Interviewer: The target is a bacterial CRISPR-associated protein, possibly a single domain, and the binder is a nanobody.

Target sequence: MPKPHTLLCTIGTSLFHPNLSKLKDATRDPTLAALAQAYGLIDWQKVAELLHELEPTDRLCGAEINSVTDLLKQGFIERVHLHLLHSDTDDGQAIAKILQFYFKADGWQVTPHRVEGLRDDDPRAFRTHGLRNLAKIFGERVRETGAGFCAINATGGYKAQIAIAVLMGQALDIPVYYKHERFDAIIPFPPMPVALDFSIWQRASGMFMVLGKGEVVPWEQYREDWDERFETLINREEIDGND

Starting binder: DVQLVESGGGLVQAGGSLRLSCAASGFTFSKKAMYWGRQAPGKGREWVSGILGSGSTTAYASSVKGRFTISRDNAKNTLYLQMNNLKPEDTALYYCVKRTYISYDDPDELSDNDYWGQGTQVTVSS

Modelled complex:
């Protein structure tokens, strides 16, 4: 079986928080001193260059660099195309830009995607728009490339993103990987024979086609069903609540 | 695998000079910061100097600043330490170091889990 060559990677914030934002200014270490300066000057290309001074397994590089490196080293994927699915925040965009510089220098083709609504300062938009848009981007990218060539790296991002990534991997019949920081190991979630209901997605696709023809359709009906199903599934991956 | 092999140590009189070398292999040398550490008899390991992969930035412990010069030749995968005006307190086993982890809480501390060479002995007589 050929290895996946297209990796869909969710992006978290650990590279900035706590990593780069907490660096000491008066350190003797030349790499950390240069990183602190570049971060403070918002020189994202320089940050990426300096991160290459570190071992890619150094926790300071962040979960995304750590996990993509381990996936390659363990032979789960081939280095061709990396999709960076980042939060709808200034930090998310900046981290994605740093990772784009980093991985392009490492031989990847890199495509960043801003996930509209995926932000931690608006819980309502997060549950209703952010997670839905994340799933939509997964579906669109896998459809464009072909499921046999895709994998998801769910290591970075909010806990709810991991749940959505696992569910989408099952639905799209593609592997999902997660690097556990405490165990320092890649945890694969291979597709399982579990039935998922795609009727919401199919109806939404039909609604877009109908709306393109100028007809009015009650989108709120499909959106509310979608949100309720995701909120139910997400509760198993989150602390008690309606996340 | 990472291999670091130091050379150039020896016995020297106080005020003298030595140049240490470290041959590196098993990683992309030109893209990695490199370090010198030392361990004096009966003491713990001490950070001495560091240099970025490009060679553009160097740092030194206060005890050696102005006397020691770290450099690298990326074409030869070799790290150097030029030690001038040597003092008896510089007597130590000198190690070439490649770091595996840099803690933001203790960034100047070299770790037992870093990659260390076998070391080269420098002995400075009075």
């Amino acid at each position: 079986m050929p290895k996946p060559h297209t990796l869909l990677c969710t992006i978290g914030t650990s590279l900035f928080h706590p990593n780069l934002s907490k660096l000491k200014d008066a350190t003797r270490d030349p790499t950390l001193a240069a990183l602190a300066q570049a971060y403070g000057l918002i020189d994202w290309q320089k940050v990426a260059e300096l991160l290459h001074e570190l071992e890619p397994t150094d926790r300071l590089c962040g979960a995304e660099i750590n996990s993509v490196t381990d996936l390659l080293k363990q032979g789960f994927i081939e280095r061709v195309h990396l999709h960076l699915l980042h939060s709808d925040t200034d930090d998310g965009q900046a981290i994605a830009k740093i990772l784009q510089f980093y991985f392009k220098a490492d031989g990847w083709q890199v495509t960043p995607h801003r996930v509209e609504g995926l932000r931690d300062d608006d819980p309502r938009a997060f549950r209703t728009h952010g997670l839905r848009n994340l799933a939509k981007i997964f579906g669109e990218r896998v459809r464009e490339t072909g499921a046999g060539f895709c994998a998801i790296n769910a290591t970075g991002g909010y806990k709810a993103q991991i749940a959505i990534a696992v569910l989408m991997g099952q639905a799209l019949d593609i592997p999902v990987y997660y690097k556990h920081e405490r165990f320092d190991a890649i945890i694969p979630f291979p597709p399982m024979p579990v039935a998922l209901d795609f009727s919401i997605w199919q109806r939404a696709s039909g609604m877009f086609m109908v709306l393109g023809k100028g007809e009015v359709v009650p989108w709120e009906q499909y959106r509310e069903d979608w949100d309720e199903r995701f909120e139910t599934l997400i509760n198993r991956e989150e602390i008690d609540g309606n996340d | 695998d990472v291999q670091l092999v130091e050379s150039g140590g020896g016995l020297v009189q106080a005020g003298g000079s030595l140049r240490l070398s470290c041959a590196a292999s098993g990683f992309t040398f030109s893209k990695k910061a490199m370090y010198w550490g030392r361990q004096a008899p009966g003491k713990g390991r001490e950070w001495v100097s560091g240099i970025l992969g490009s060679g553009s930035t160097t740092a030194y412990a206060s005890s050696v600043k102005g006397r020691f010069t770290i450099s690298r030749d990326n074409a030869k995968n070799t790290l150097y330490l030029q030690m001038n005006n040597l003092k008896p307190e510089d007597t130590a086993l000198y190690y070439c170091v490649k770091r595996t982890y840099i803690s933001y809480d203790d960034p100047d501390e070299l770790s037992d889990n870093d990659y260390w060479g076998q070391g080269t002995q420098v002995t400075v007589s009075s």

Where is the site?

Designer: It spans helices and loops, where the target's P30 and L32 lie among its charged R28, D29, E53, E55 and D58. Numbering is sequential along each chain, and residues are the binder's unless assigned to the target. Every structure and outcome here is computed, not measured.

Interviewer: In the first trial, should I expect N113→S to boost binding?

Designer: No, expect no change. Neither side chain at this CDR3 position keeps hold of the target, and the baseline stays.

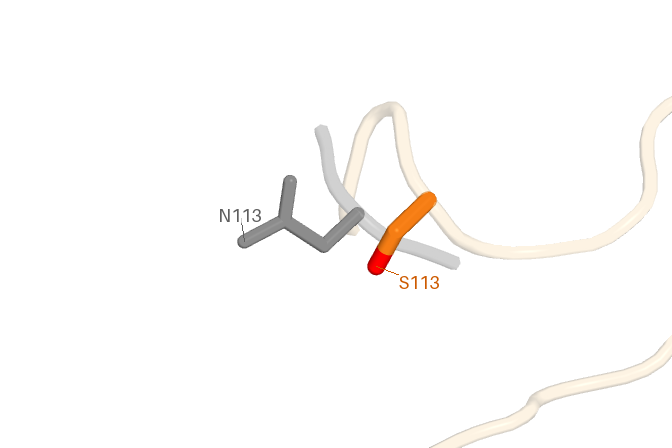
N113→S, with no target residue near enough to draw; close-ups show old side chains gray, new ones orange and target residues blue. Each close-up shows one of several predicted models, with close polar atoms joined by dashes; the description keeps to bonds found in a majority of the models.

Interviewer: Does G53→S + Y104→I favour or disfavour binding?

Designer: It favours predicted binding and becomes the baseline. In CDR2, serine keeps the backbone hydrogen bond to target E53 and adds another through its hydroxyl. In CDR3, tyrosine rested against target K22, whereas branched isoleucine nestles among the target's N19, K22, L23 and L60. Either swap could supply the gain.

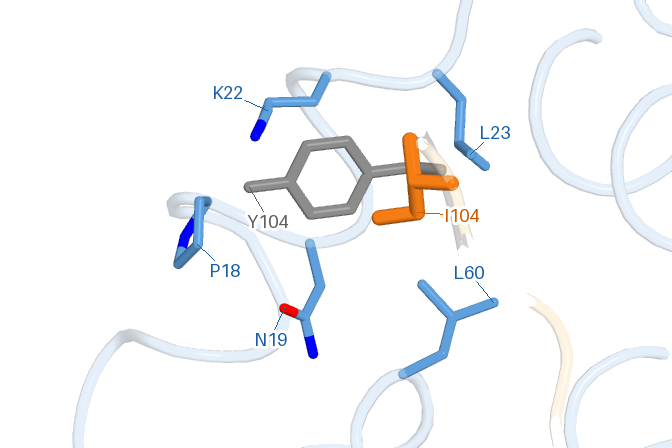
Y104→I beside target N19, K22, L23 and L60.

Interviewer: What happens to affinity with A59→E?

Designer: Predicted affinity rises, so the swap is kept. Alanine in CDR2 hardly reached target R28 and P30, while glutamate lies against both. Its length and negative charge near the arginine may outweigh a lost hydrogen bond from D108 to the backbone of target D29.

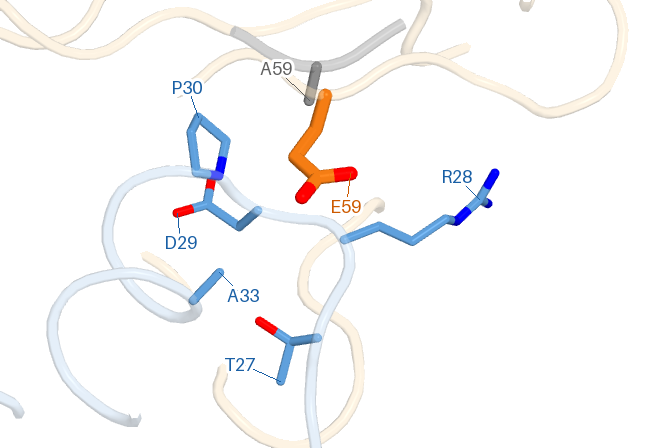
A59→E beside target R28 and P30.

Interviewer: Should I expect a boost from G50→N + I51→A + K98→R?

Designer: No, expect a steep decline, and the baseline stands. G50 and I51 in CDR2 only grazed target P30, while K98 in CDR3 formed a salt bridge with target E55. The variant cannot be placed reliably, so the cause is unclear.

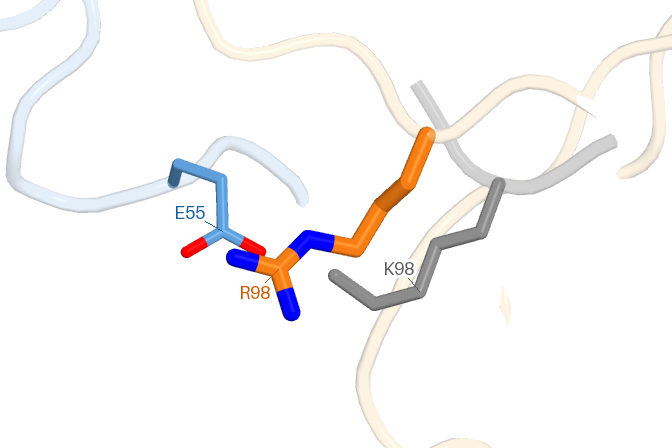
K98→R beside target E55.

Interviewer: Comment on whether L52→D + S53→G + E59→A favours binding.

Designer: It strongly disfavours predicted binding and is dropped. In CDR2, L52 lay against target P30, T31 and E53; aspartate instead brings a negative charge close to that glutamate, probably repelling it. The serine's extra hydrogen bond also goes, as does position 59's contact with target P30.

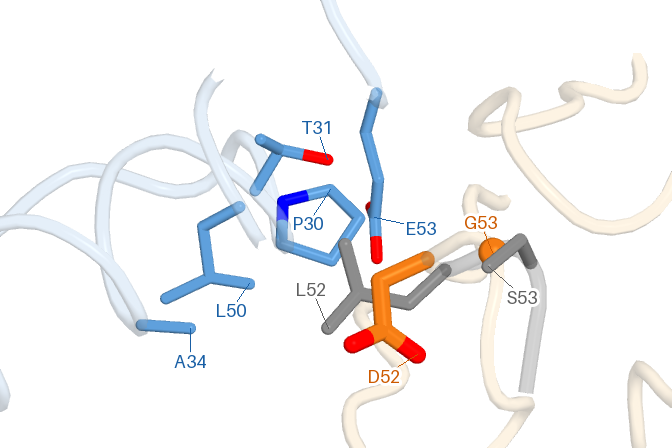
L52→D + S53→G beside target P30, T31 and E53.

Interviewer: What does E59→A + E109→R do to affinity?

Designer: Predicted affinity holds steady, so the baseline keeps E59. Alanine gives up most contact with target R28 and P30, and position 109 in CDR3 has no lasting contact either way. Given glutamate's earlier gain, the contacts don't explain this tie.

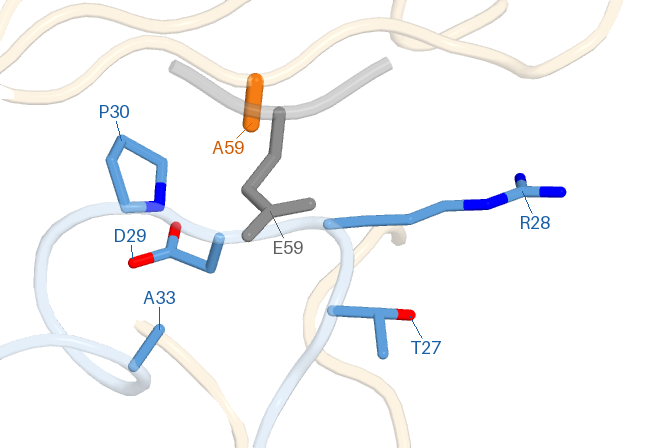
E59→A beside target R28 and P30.

Interviewer: Is Y35→N + I51→L + Y101→E likely to boost binding?

Designer: Yes, a boost is predicted, and all three join the baseline. In CDR3, tyrosine only brushed target D58, while glutamate lies against target D58 and R59, whose positive charge may offset repulsion between the acids. N35 in CDR1 gives up tyrosine's hydrogen bond to target D29, and position 51 still just grazes target P30. No swap can be credited alone.

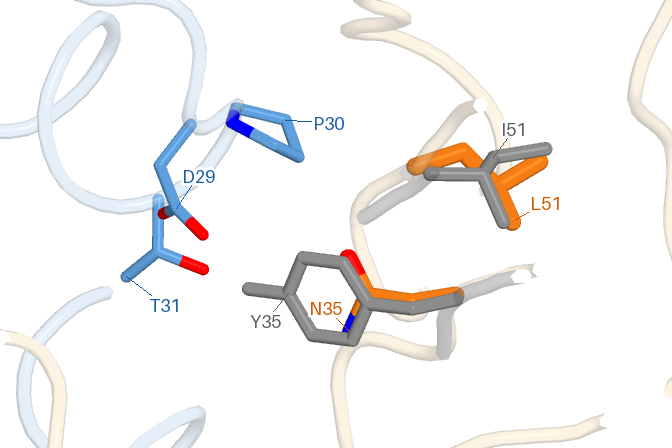
Y35→N + I51→L beside target D29, P30 and T31.

Interviewer: Is binding favoured or disfavoured by K31→H + A33→P + P107→N?

Designer: It is strongly disfavoured in the prediction, and the baseline stays. Proline has no amide hydrogen, and position 33 in CDR1 loses its backbone hydrogen bond to target E53, a plausible cost. Position 31 remains peripheral. N107 in CDR3 settles against target T27 and L32, but I102 loses target L54.

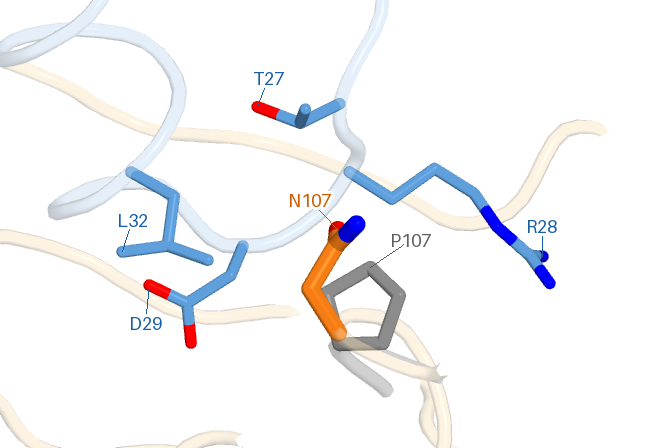
P107→N beside target T27, R28, D29 and L32.

Interviewer: What happens to affinity with A33→N alone?

Designer: Predicted affinity falls sharply, so alanine stays. Asparagine keeps the contacts with target E53 and adds a hydrogen bond to target T31, so contacts don't explain the fall. The position may simply need a small side chain.

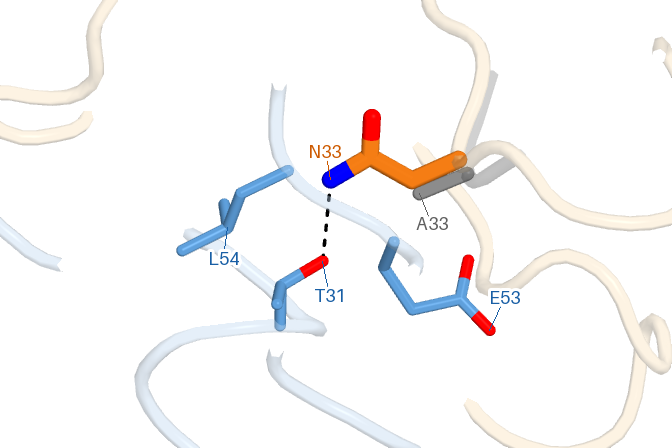
A33→N beside target T31, E53 and L54.

Interviewer: Should I expect E59→L to strengthen binding?

Designer: No, expect a large decline; glutamate stays. Leucine touches target R28, D29 and P30, but despite some new bonds elsewhere, D108 loses its salt bridge to target R28 and I104 loses target L23. Since alanine was tolerated, a bulky nonpolar group may suit this charged spot poorly.

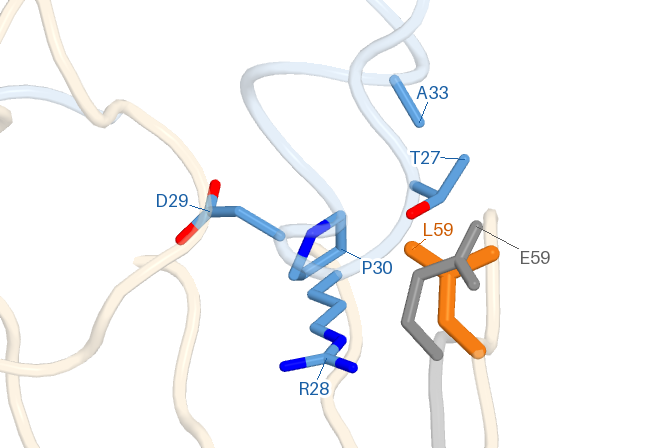
E59→L beside target R28, D29 and P30.

Interviewer: Does L51→F + I104→R favour or disfavour binding?

Designer: It heavily disfavours modelled binding and is discarded. No dependable arrangement emerges. Arginine may fit badly where isoleucine met target K22, L23 and L60, or phenylalanine may crowd CDR2.

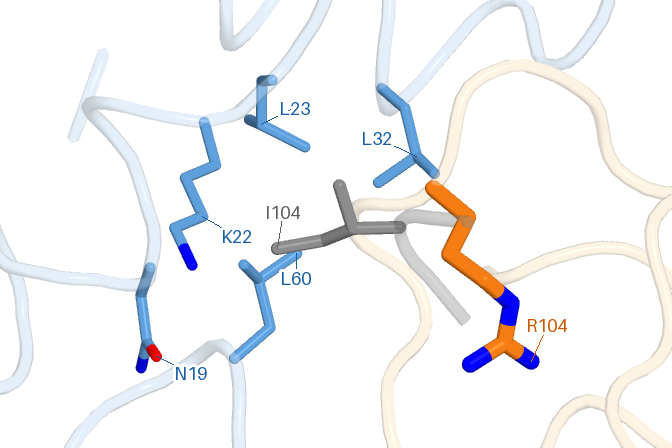
I104→R beside target N19, K22, L23 and L60.

Interviewer: How does affinity respond to S53→N + T100→K + D105→Y?

Designer: Computed affinity falls a long way, leaving the baseline unchanged. Asparagine still hydrogen-bonds to target E53, but the backbone bond disappears. In CDR3, tyrosine forfeits D105's salt bridge with target K22, while position 100 stays marginal. Either lost bond could matter.

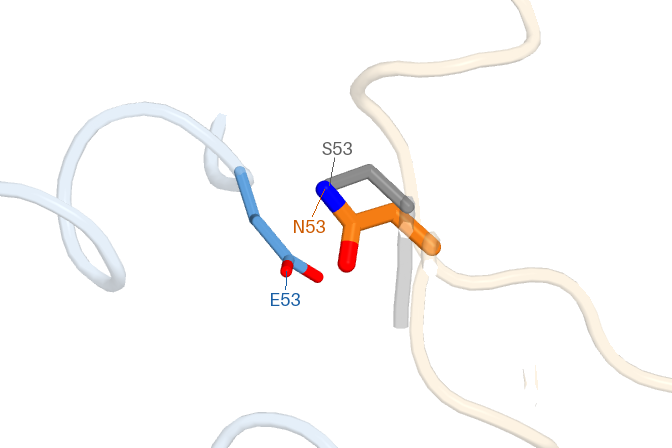
S53→N beside target E53.

Interviewer: Should I expect L51→I + S53→G + E101→Y to boost binding?

Designer: No, expect a large decline, so these reversions are dropped. Glycine loses the hydroxyl bond to target E53, and tyrosine touches target D58 but not target R59. Position 51 changes little in contact. This suggests that S53, E101 or both matter.

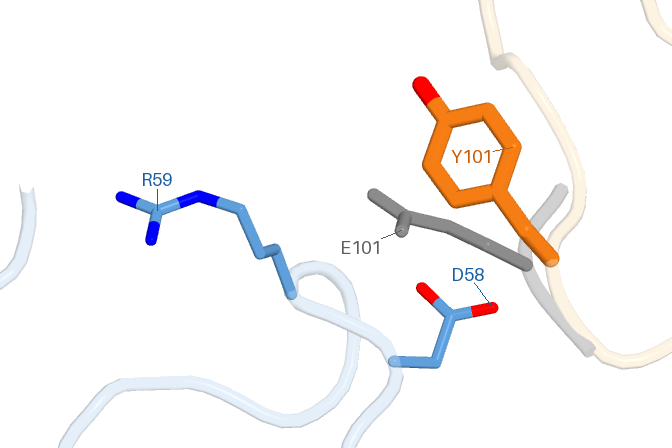
E101→Y beside target D58 and R59.

Interviewer: Comment on whether L52→R + S53→T + I102→L favours binding.

Designer: It strongly disfavours predicted binding and is not kept. The variant has no trustworthy placement. I102 in CDR3 had fitted against target D29, L32 and L54, with a backbone hydrogen bond to target D58. Reshaping it, or enlarging the two CDR2 residues, may spoil a close fit.

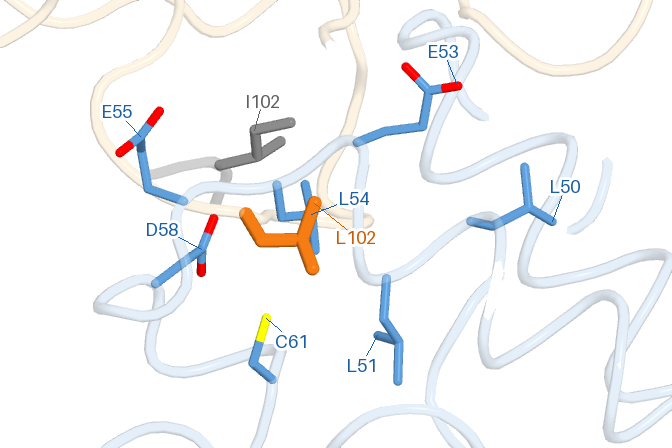
I102→L, laid onto the baseline's pose, beside target L54 and D58.

Interviewer: What happens to affinity with A33→F + I102→S + I104→L?

Designer: Expected affinity falls steeply, and the baseline holds. The binder's position becomes uncertain. Phenylalanine might crowd target E53, serine removes nonpolar bulk near target L32 and L54, and leucine changes the branching at 104, but their effects can't be separated.

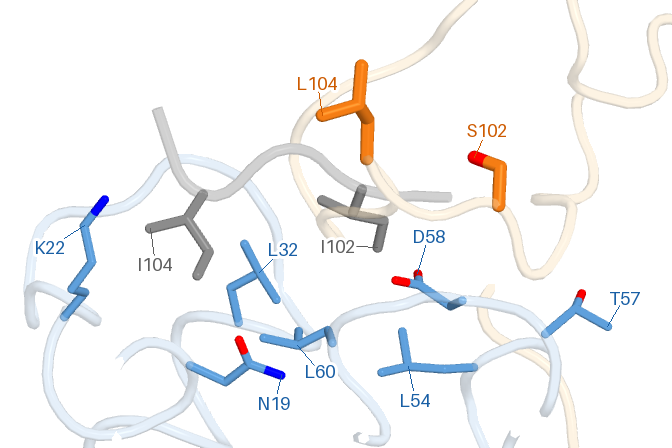
I102→S + I104→L, laid onto the baseline's pose, beside target K22, L32, L54 and L60.

Interviewer: Does L52→Y favour or disfavour binding?

Designer: It greatly disfavours predicted binding, so leucine stays. Leucine fitted against target P30, T31, L50 and E53, whereas tyrosine yields no reliable complex. Its ring is probably too large for that space.

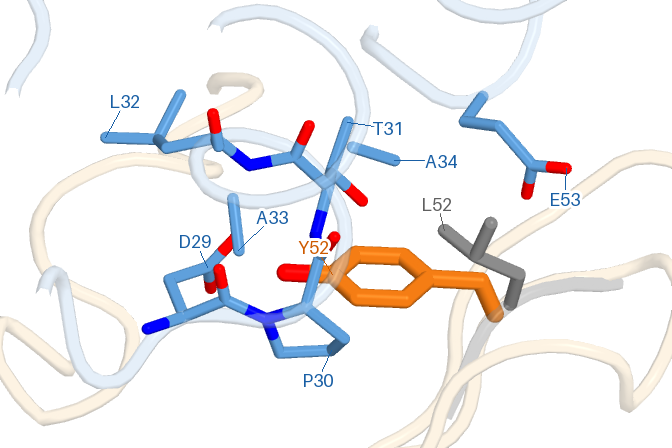
L52→Y, laid onto the baseline's pose, beside target P30, T31 and E53.

Interviewer: Which design is best overall?

Designer: The one carrying Y35→N + I51→L + G53→S + A59→E + Y101→E + Y104→I. It is predicted to bind far better than the start, with a confidently modelled interface.

Final binder: DVQLVESGGGLVQAGGSLRLSCAASGFTFSKKAMNWGRQAPGKGREWVSGLLSSGSTTEYASSVKGRFTISRDNAKNTLYLQMNNLKPEDTALYYCVKRTEISIDDPDELSDNDYWGQGTQVTVSS

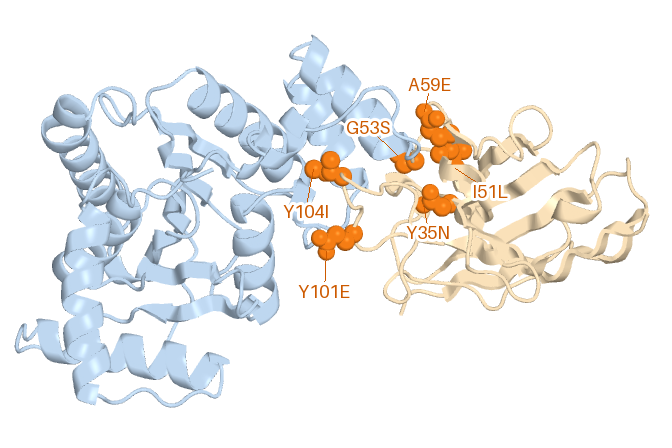
The final complex, with the target pale blue, the binder pale orange and side chains that differ from the start as orange spheres.

Interviewer: What does this target want from a binder?

Designer: The predictions favour snug aliphatic side chains: L52 against target P30 and L50, I102 against target L32 and L54, and I104 against target L23 and L60. Around target E53 they favour small residues that hydrogen-bond, A33 and S53, while K32 binds the neighbouring target backbone.

Charges complete the modelled interface. K98 pairs with target E55, R99 with target D29, D105 with target K22 and D108 with target R28, and glutamates at 59 and 101 lie against target R28 and R59 respectively.

The predictions argue against tyrosine at 52, asparagine at 33 and leucine at 59. Less directly, combined swaps warn against charge at 52 or 104 and against replacing I102. An added contact alone does not ensure a better prediction.